# Editing a nanobody against a bacterial FlgD/Vpr Ig-like domain-containing protein

The target is a bacterial FlgD/Vpr Ig-like domain-containing protein, or possibly one domain of it: MHQNYPNPFNPSTEIRFEIPTARDVQLRIYNQLGQTVRTLVDNRMKAGTYALEWDGQDQMGRSVASGVYFYNLEAGDFNQIRKMTLVK

The binder starts as this nanobody, numbered sequentially rather than by an antibody scheme: EVQLVESGGGLVQPGGSLRLSCAASGFTFSNYLMSWVRQAPGKGLEWVSYIFPDGSTTNYADSVKGRFTISRDNSKNTLYLQMNSLRAEDTASYYCARGFGLFSPNAVWGQGTLVTVSS

Modelled complex:
């Protein structure tokens, strides 16, 4: 999973990742307290290269505050977490 | 098959110290953010701390900030919590969790270790 671009971002950023073989994939966004802000992916995905946008909104469609957020990709035994900075 | 086993709990006087350990197995420990969560008797779960896979980023609940230190040894698949200046309100079962724990739907938890702070 690649670093998001742009970073810092306002209000949208792109997260790119590769899935080498078909598997269940989860991509979640968390705030600095570890609370889930948004689930971008929670389904089975085929092998491929993916690019997903986060628009700076929570699961209810409300804009989140400026600050540091974390995004975590889980795909089978693969797990990676990275930071991103929203600057409004 | 994912297993987290906490140890190091016990009875300690106020102002004392304890070091908790969490032995991890069944997954690639070095790839995961790890957390400590606690539950006081008769209370809900309270997030305590988390640490990034490489140890570069940590955070603490305000109630423990400056007294508790989270750390990890990825070569031993072990998570630690150093607890200093313990108070009666720190009395709880302490749980090791894979991921953010308290707020993650995918959290994996240990069985807990009891810490009692009493004079």
């Amino acid at each position: 999973m690649h670093q998001n671009y742009p970073n810092p971002f306002n209000p949208s950023t792109e997260i790119r990742f590769e899935i080498p073989t078909a598997r269940d994939v989860q991509l979640r966004i968390y705030n600095q307290l570890g609370q889930t802000v948004r689930t971008l992916v929670d389904n089975r995905m085929k092998a491929g290269t993916y690019a997903l946008e986060w628009d700076g909104q929570d699961q209810m469609g409300r804009s989140v505050a400026s600050g540091v957020y974390f995004y975590n990709l889980e795909a089978g035994d693969f797990n990676q977490i990275r930071k991103m900075t929203l600057v409004k | 098959e994912v297993q987290l086993v906490e140890s190091g709990g016990g009875l300690v006087q106020p102002g004392g110290s304890l070091r908790l350990s969490c032995a991890a197995s069944g997954f690639t420990f070095s790839n995961y953010l790890m957390s400590w969560v606690r539950q006081a008797p008769g209370k809900g779960l309270e997030w305590v701390s988390y640490i990034f896979p490489d140890g570069s980023t940590t955070n603490y609940a305000d109630s423990v900030k400056g007294r508790f230190t989270i750390s990890r040894d990825n070569s031993k698949n072990t998570l630690y919590l150093q607890m200093n200046s313990l108070r009666a309100e720190d009395t709880a079962s302490y749980y090791c969790a894979r991921g953010f724990g308290l707020f993650s739907p995918n959290a994996v938890w240990g069985q807990g270790t009891l810490v009692t702070v009493s004079s």

All structures and binding effects described here are computed predictions, not laboratory measurements.

## 1. What do Phe100Tyr and Ser104Val do?

This variant is predicted to bind far worse than the starting design, which remains the template, the best design so far. In the binder's CDR3 loop, Phe100 nestles against target Tyr30, Gly34, Phe70 and Ile81, while Ser104 only grazes Tyr30. Tyrosine's hydroxyl may fit that largely hydrophobic patch poorly, but the variant has no reliable pose to confirm this.

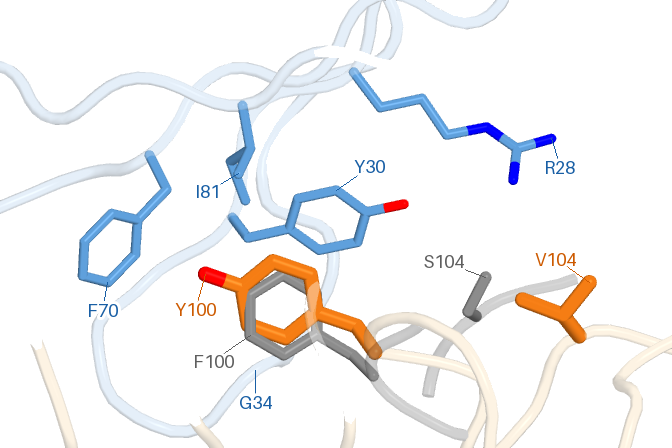
Phe100Tyr and Ser104Val near target Tyr30, Phe70 and Ile81, with old side chains gray, new ones orange and target residues blue. In every panel, a dashed line is a polar contact in that particular model; only those that persist from model to model count as bonds in the text.

## 2. How do Leu33Met and Phe100Leu fare?

They are predicted to diminish binding sharply, and the binder cannot be placed with confidence. Its CDR1 residue Leu33 hardly reaches target Ile81, so the likelier cause is the loss of Phe100's broad, flat ring.

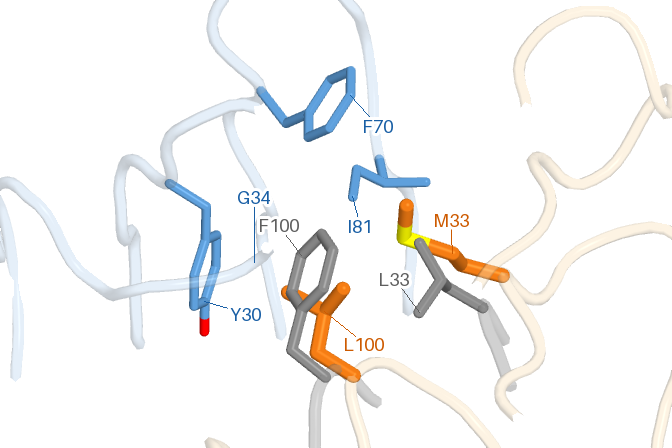
Leu33Met and Phe100Leu beside target Tyr30, Gly34, Phe70 and Ile81.

## 3. What happens with Pro53Asp and Ser104Asn?

Predicted binding is far worse, with no dependable pose. In the template, Pro53 of CDR2 rests on target Ile81. A charged aspartate may be a poor neighbor for that hydrocarbon side chain, although the edit at 104 could also contribute.

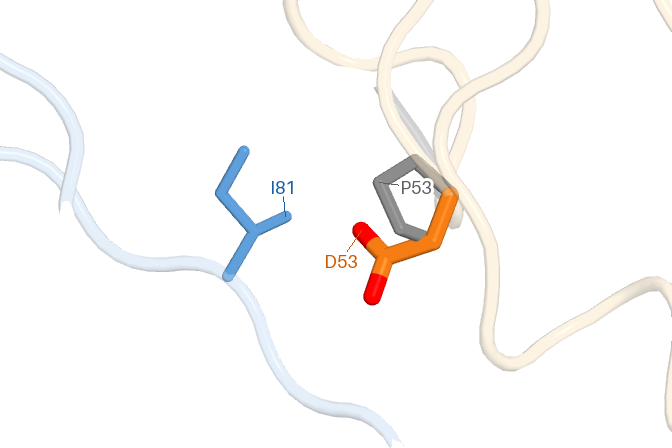
Pro53Asp near target Ile81, with the variant overlaid on the template's pose.

## 4. What comes of Tyr32Arg and Thr57Ile?

The pair is predicted to boost binding. In CDR1, Arg32 keeps the tyrosine's contact with target Asn79 and adds a salt bridge to Glu74. In CDR2, Ile57 gives up threonine's hydrogen bond to target Lys83 but still touches it, and now reaches Phe70.

Nearby, binder Asn31 trades its hydrogen bond with target Asn79 for one to the Asp77 backbone, and binder Phe52 loses contact with Lys83. Charge pairing, hydrophobic contact or both may explain the gain. Both edits enter the template.

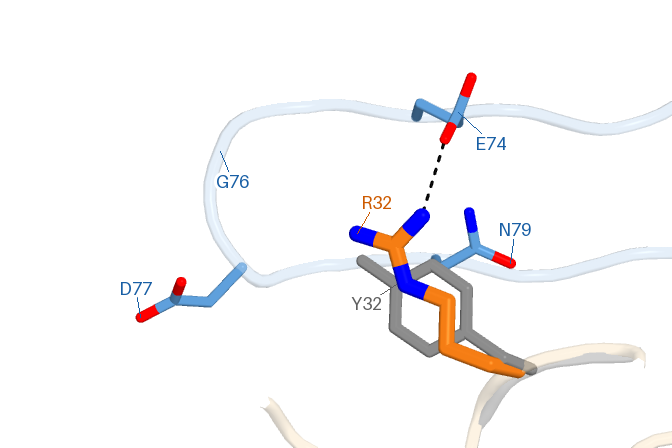
Tyr32Arg among target Glu74, Gly76, Asp77 and Asn79.

## 5. Do Asn59Gln and Phe100Leu help or hurt?

This variant is predicted to bind far worse than the new template and has no trustworthy pose. Asn59 in CDR2 hydrogen-bonds to the backbone of target Gln32, and a longer amide might miss that partner. Phe100Leu again removes a well-surrounded ring.

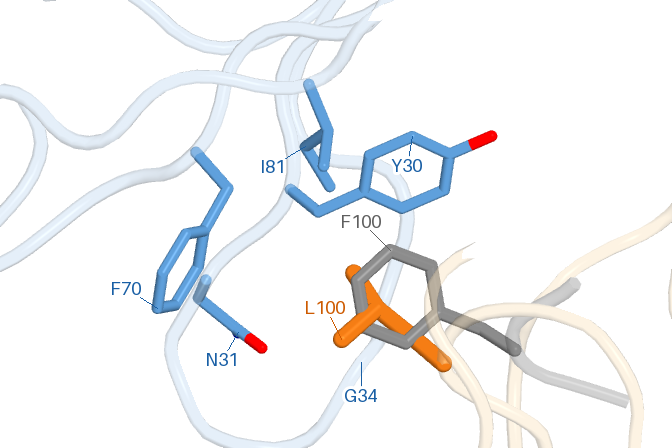
Phe100Leu with target Tyr30, Asn31, Gly34, Phe70 and Ile81.

## 6. What about Asn31Tyr and Phe103Glu?

These edits are predicted to diminish binding. Binder Tyr31 loses asparagine's hydrogen bond and merely brushes target Asp77 and Asn79. In CDR3, Glu103 still meets target Gly34 and Gln35, but lacks Phe103's contact with target Leu33 and its backbone hydrogen bond to Thr36. Either edit could be responsible, and neither is kept.

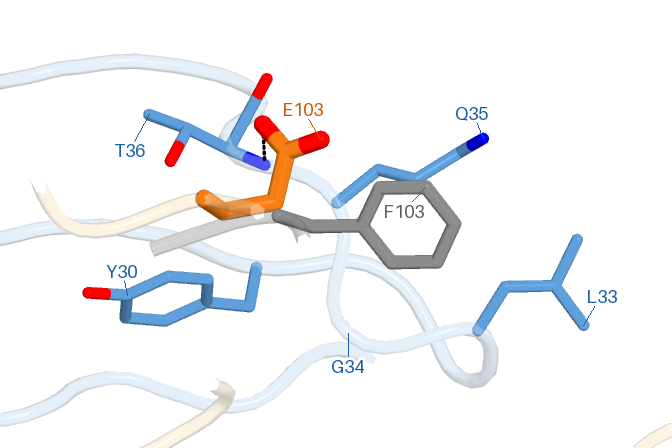
Phe103Glu beside target Leu33, Gly34, Gln35 and Thr36.

## 7. How does the binder respond to Tyr50His and Phe103Ser?

It is predicted to bind worse. Tyr50 in CDR2 lies against target Gln32 and Phe70 and hydrogen-bonds to the Gln32 backbone, whereas histidine scarcely reaches them. Binder Asn31 and Asn59 lose their hydrogen bonds too.

Ser103 looks well accommodated, bonding to the backbones of target Gly34 and Thr36, and binder Leu33 and Trp47 gain contacts. That suggests, without proving it, that Tyr50His is the costly edit.

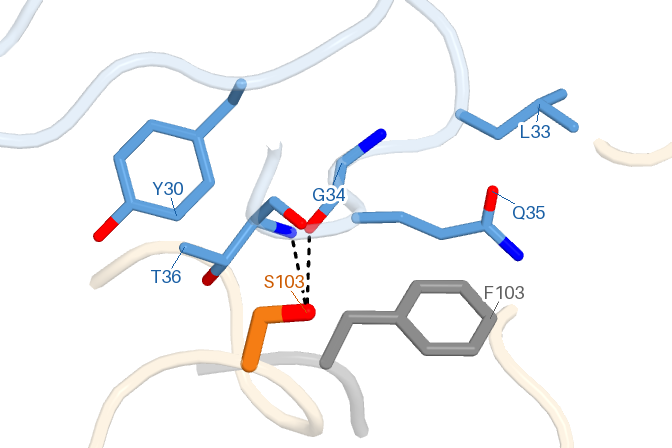
Phe103Ser near target Tyr30, Gly34, Gln35 and Thr36.

## 8. Where do Phe100Leu and Phe103Val lead?

They lead to much weaker predicted binding and no credible pose. Both of these CDR3 phenylalanines touch target Gly34 in the template. Glycine leaves its backbone exposed, and smaller, branched side chains may cover it less well.

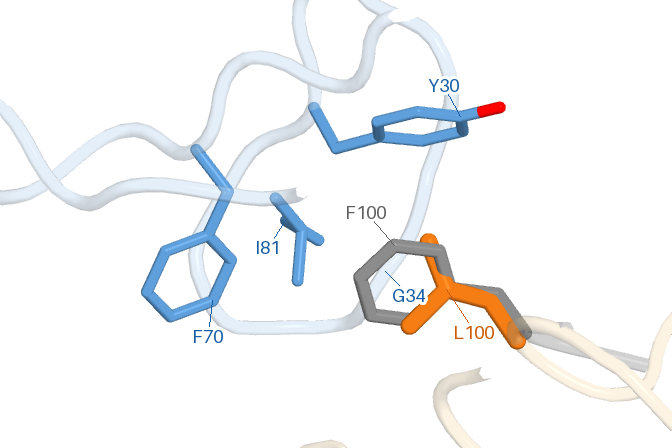
Phe100Leu, superimposed on the template's pose, with target Tyr30, Gly34, Phe70 and Ile81.

## 9. What is the effect of Leu33Phe and Tyr50Asn?

The variant is predicted to bind far worse, and its placement is uncertain. Asparagine may be too short to replace Tyr50 against target Gln32 and Phe70. A bulkier residue at binder position 33 could also crowd the area near target Ile81.

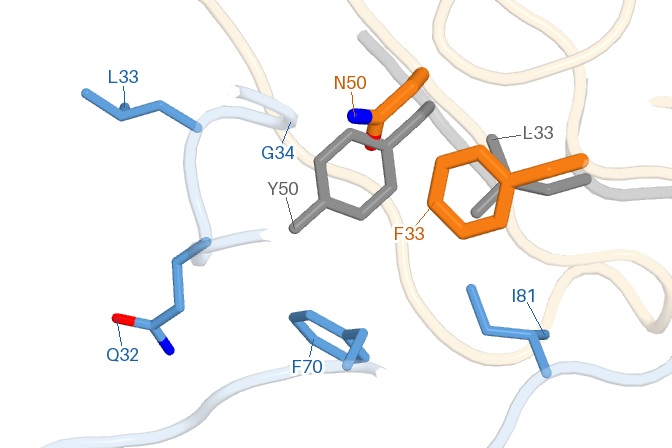
Leu33Phe and Tyr50Asn facing target Gln32, Leu33, Gly34, Phe70 and Ile81.

## 10. How do Asn31Arg and Phe100Trp compare with the template?

Together they are predicted to diminish binding. Trp100 preserves phenylalanine's contacts and adds a hydrogen bond to target Asn72, but Arg31 loses the bond to the Asp77 backbone and only skims Asn79.

Binder Leu33 and Trp47 gain contacts, while Tyr50 parts from target Phe70 and Ile57 from target Lys83. The lost bond at position 31 is a plausible cause, though these mixed changes do not settle it.

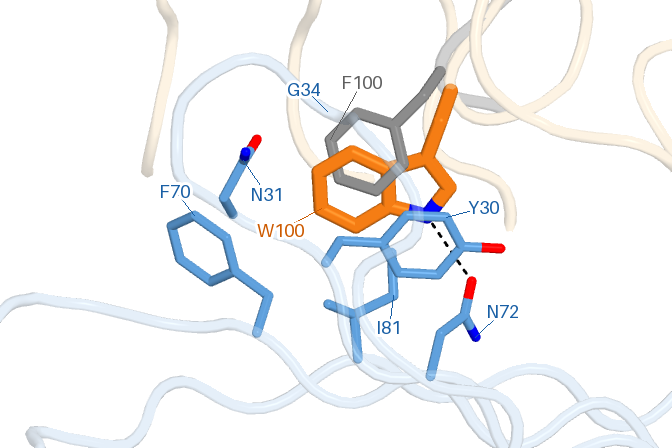
Phe100Trp among target Tyr30, Gly34, Phe70, Asn72 and Ile81.

## 11. What follows from Phe100Ile and Asn106Lys?

Predicted binding falls steeply, leaving no reliable pose. The template's Asn106, in CDR3, hydrogen-bonds to target Gln26 and Glu74. Lysine could complement the glutamate's charge but may be too long to preserve that arrangement, and isoleucine offers no ring at 100.

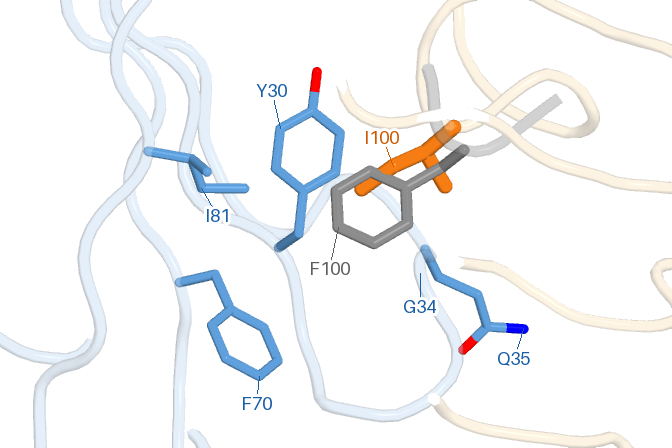
Phe100Ile with target Tyr30, Gly34, Gln35, Phe70 and Ile81.

## 12. Do Ile57Val and Phe100Gly change anything?

They are predicted to diminish binding greatly, and no convincing pose emerges. Valine trims a side chain that touches target Phe70 and Lys83. Glycine probably matters more, since it removes the side chain at 100 altogether and may loosen CDR3.

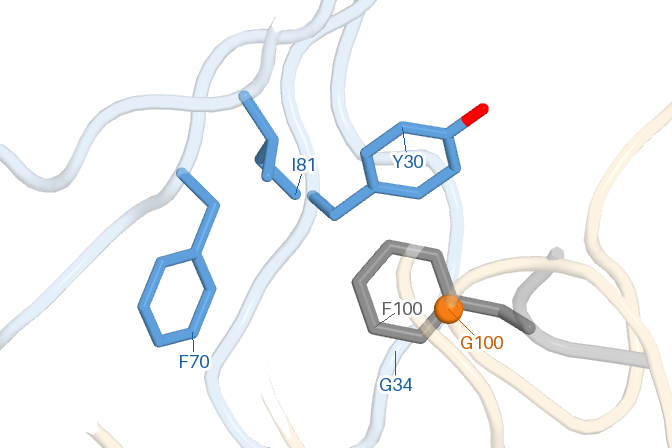
Phe100Gly opposite target Tyr30, Gly34, Phe70 and Ile81.

## 13. How do Asn59Thr and Phe100Tyr turn out?

This variant is predicted to bind far worse, with its position on the target unresolved. Threonine may not reach the target's Gln32 backbone as Asn59 does. Phe100Tyr has now fared badly with different partners, adding to the suspicion that its hydroxyl is poorly placed.

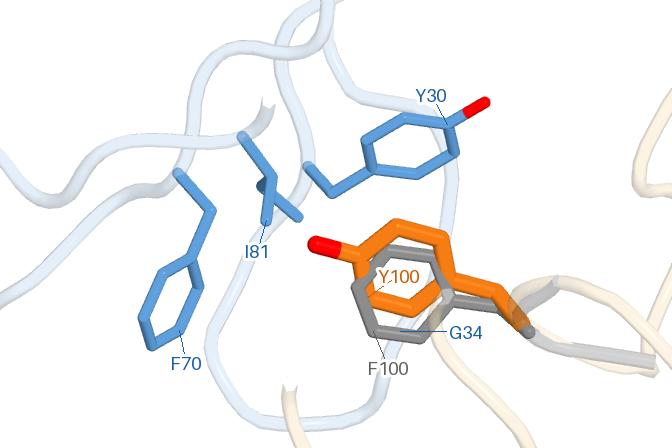
Phe100Tyr beside target Tyr30, Gly34, Phe70 and Ile81.

## 14. What do Phe100Trp and Phe103Asp do together?

They are predicted to boost binding. Trp100 covers target Tyr30, Gly34, Phe70 and Ile81 as phenylalanine does, and hydrogen-bonds to Asn72, which its indole NH makes possible. Asp103 gives up contact with target Leu33 and Gly34, but stays against Gln35, keeps its backbone hydrogen bond to Thr36 and adds a bond to that residue's backbone.

Elsewhere, binder Arg32 bonds to the target's Gly76 backbone, binder Leu33 settles against Ile81, and framework Trp47 meets target Leu33. Binder Tyr50 and Ile57 lose touch with Phe70 and Lys83, respectively. The added hydrogen bonds may explain the gain, but neither edit is tested alone. Both join the template.

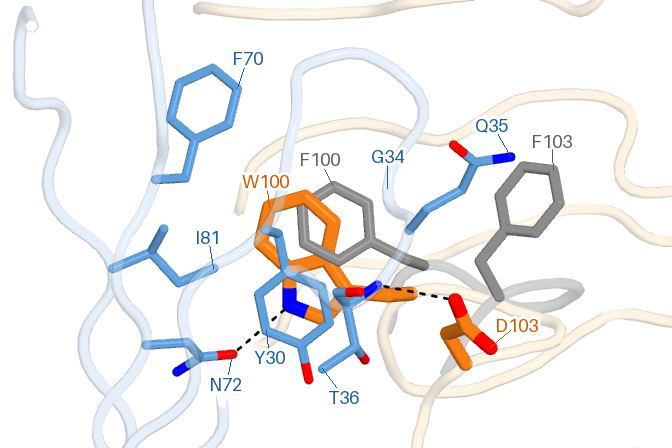
Phe100Trp and Phe103Asp with target Tyr30, Gln35, Thr36, Phe70, Asn72 and Ile81.

## 15. What results from Leu33Phe and Tyr50Arg?

Binding is predicted to be far worse, without a dependable pose. In the template, binder Leu33 sits against target Ile81, where phenylalanine may be too bulky. Tyr50 lines target Gln32, Leu33 and Gly34 and bonds to the Gln32 backbone, a fit that flexible, charged arginine may not reproduce.

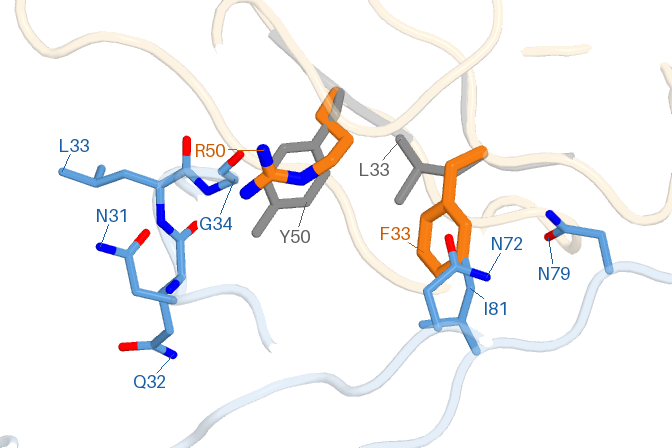
Leu33Phe and Tyr50Arg, overlaid on the template's pose, near target Gln32, Leu33, Gly34 and Ile81.

## 16. How do Asn31Gln and Arg32Leu affect binding?

They are predicted to diminish it sharply. Binder Gln31 loses the hydrogen bond to target Asp77. Leu32 still touches target Asn79, but forfeits the Glu74 salt bridge and the bond to Gly76. Farther away, binder Pro53 leaves Ile81, and Asp103 loses the bond from its own backbone to Thr36. CDR1's polar contacts may therefore help position the other loops, and the template stays unchanged.

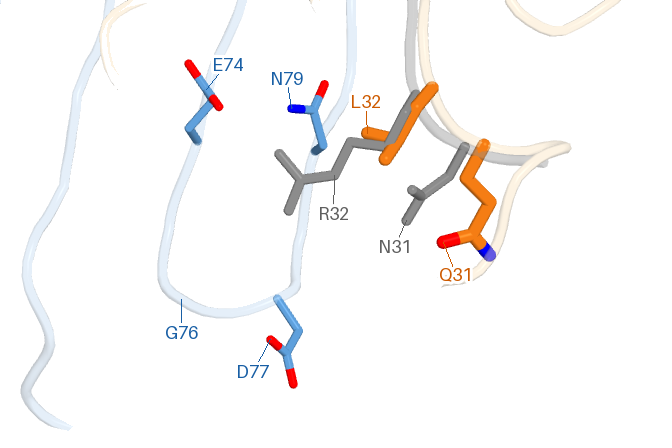
Asn31Gln and Arg32Leu beside target Glu74, Gly76, Asp77 and Asn79.

## What does this target want from a binder?

The best design is variant 14, which carries Tyr32Arg, Thr57Ile, Phe100Trp and Phe103Asp. It has a confidently modelled interface and is predicted to bind far better than the starting nanobody.

Its sequence is: EVQLVESGGGLVQPGGSLRLSCAASGFTFSNRLMSWVRQAPGKGLEWVSYIFPDGSITNYADSVKGRFTISRDNSKNTLYLQMNSLRAEDTASYYCARGWGLDSPNAVWGQGTLVTVSS

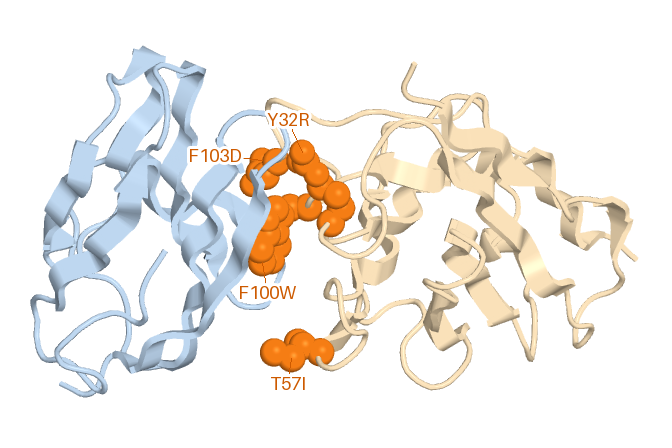
The final complex, with the target pale blue, the binder pale orange and side chains that differ from the start as orange spheres.

The predictions favor a broad aromatic side chain at binder position 100, over target Tyr30, Gly34, Phe70 and Ile81, with tryptophan also bonding to Asn72. Binder Leu33, Phe52, Pro53 and Ile57 extend the hydrophobic cover over Phe70 and Ile81.

Around that center, they favor well-placed polar groups: arginine at 32 for target Glu74, asparagine at 31 for the Asp77 backbone, Tyr50 and Asn59 for the Gln32 backbone, and Asn106 for Gln26 and Glu74. Position 103 need not be aromatic, since a short aspartate bonding to target Thr36 is favored alongside Trp100.

They disfavor aliphatic residues, glycine or tyrosine at 100, the tested replacements for Asn31 and Tyr50, and leucine in place of Arg32. Because every variant pairs edits, these preferences remain inferences, best supported where the same pattern recurs with different partners.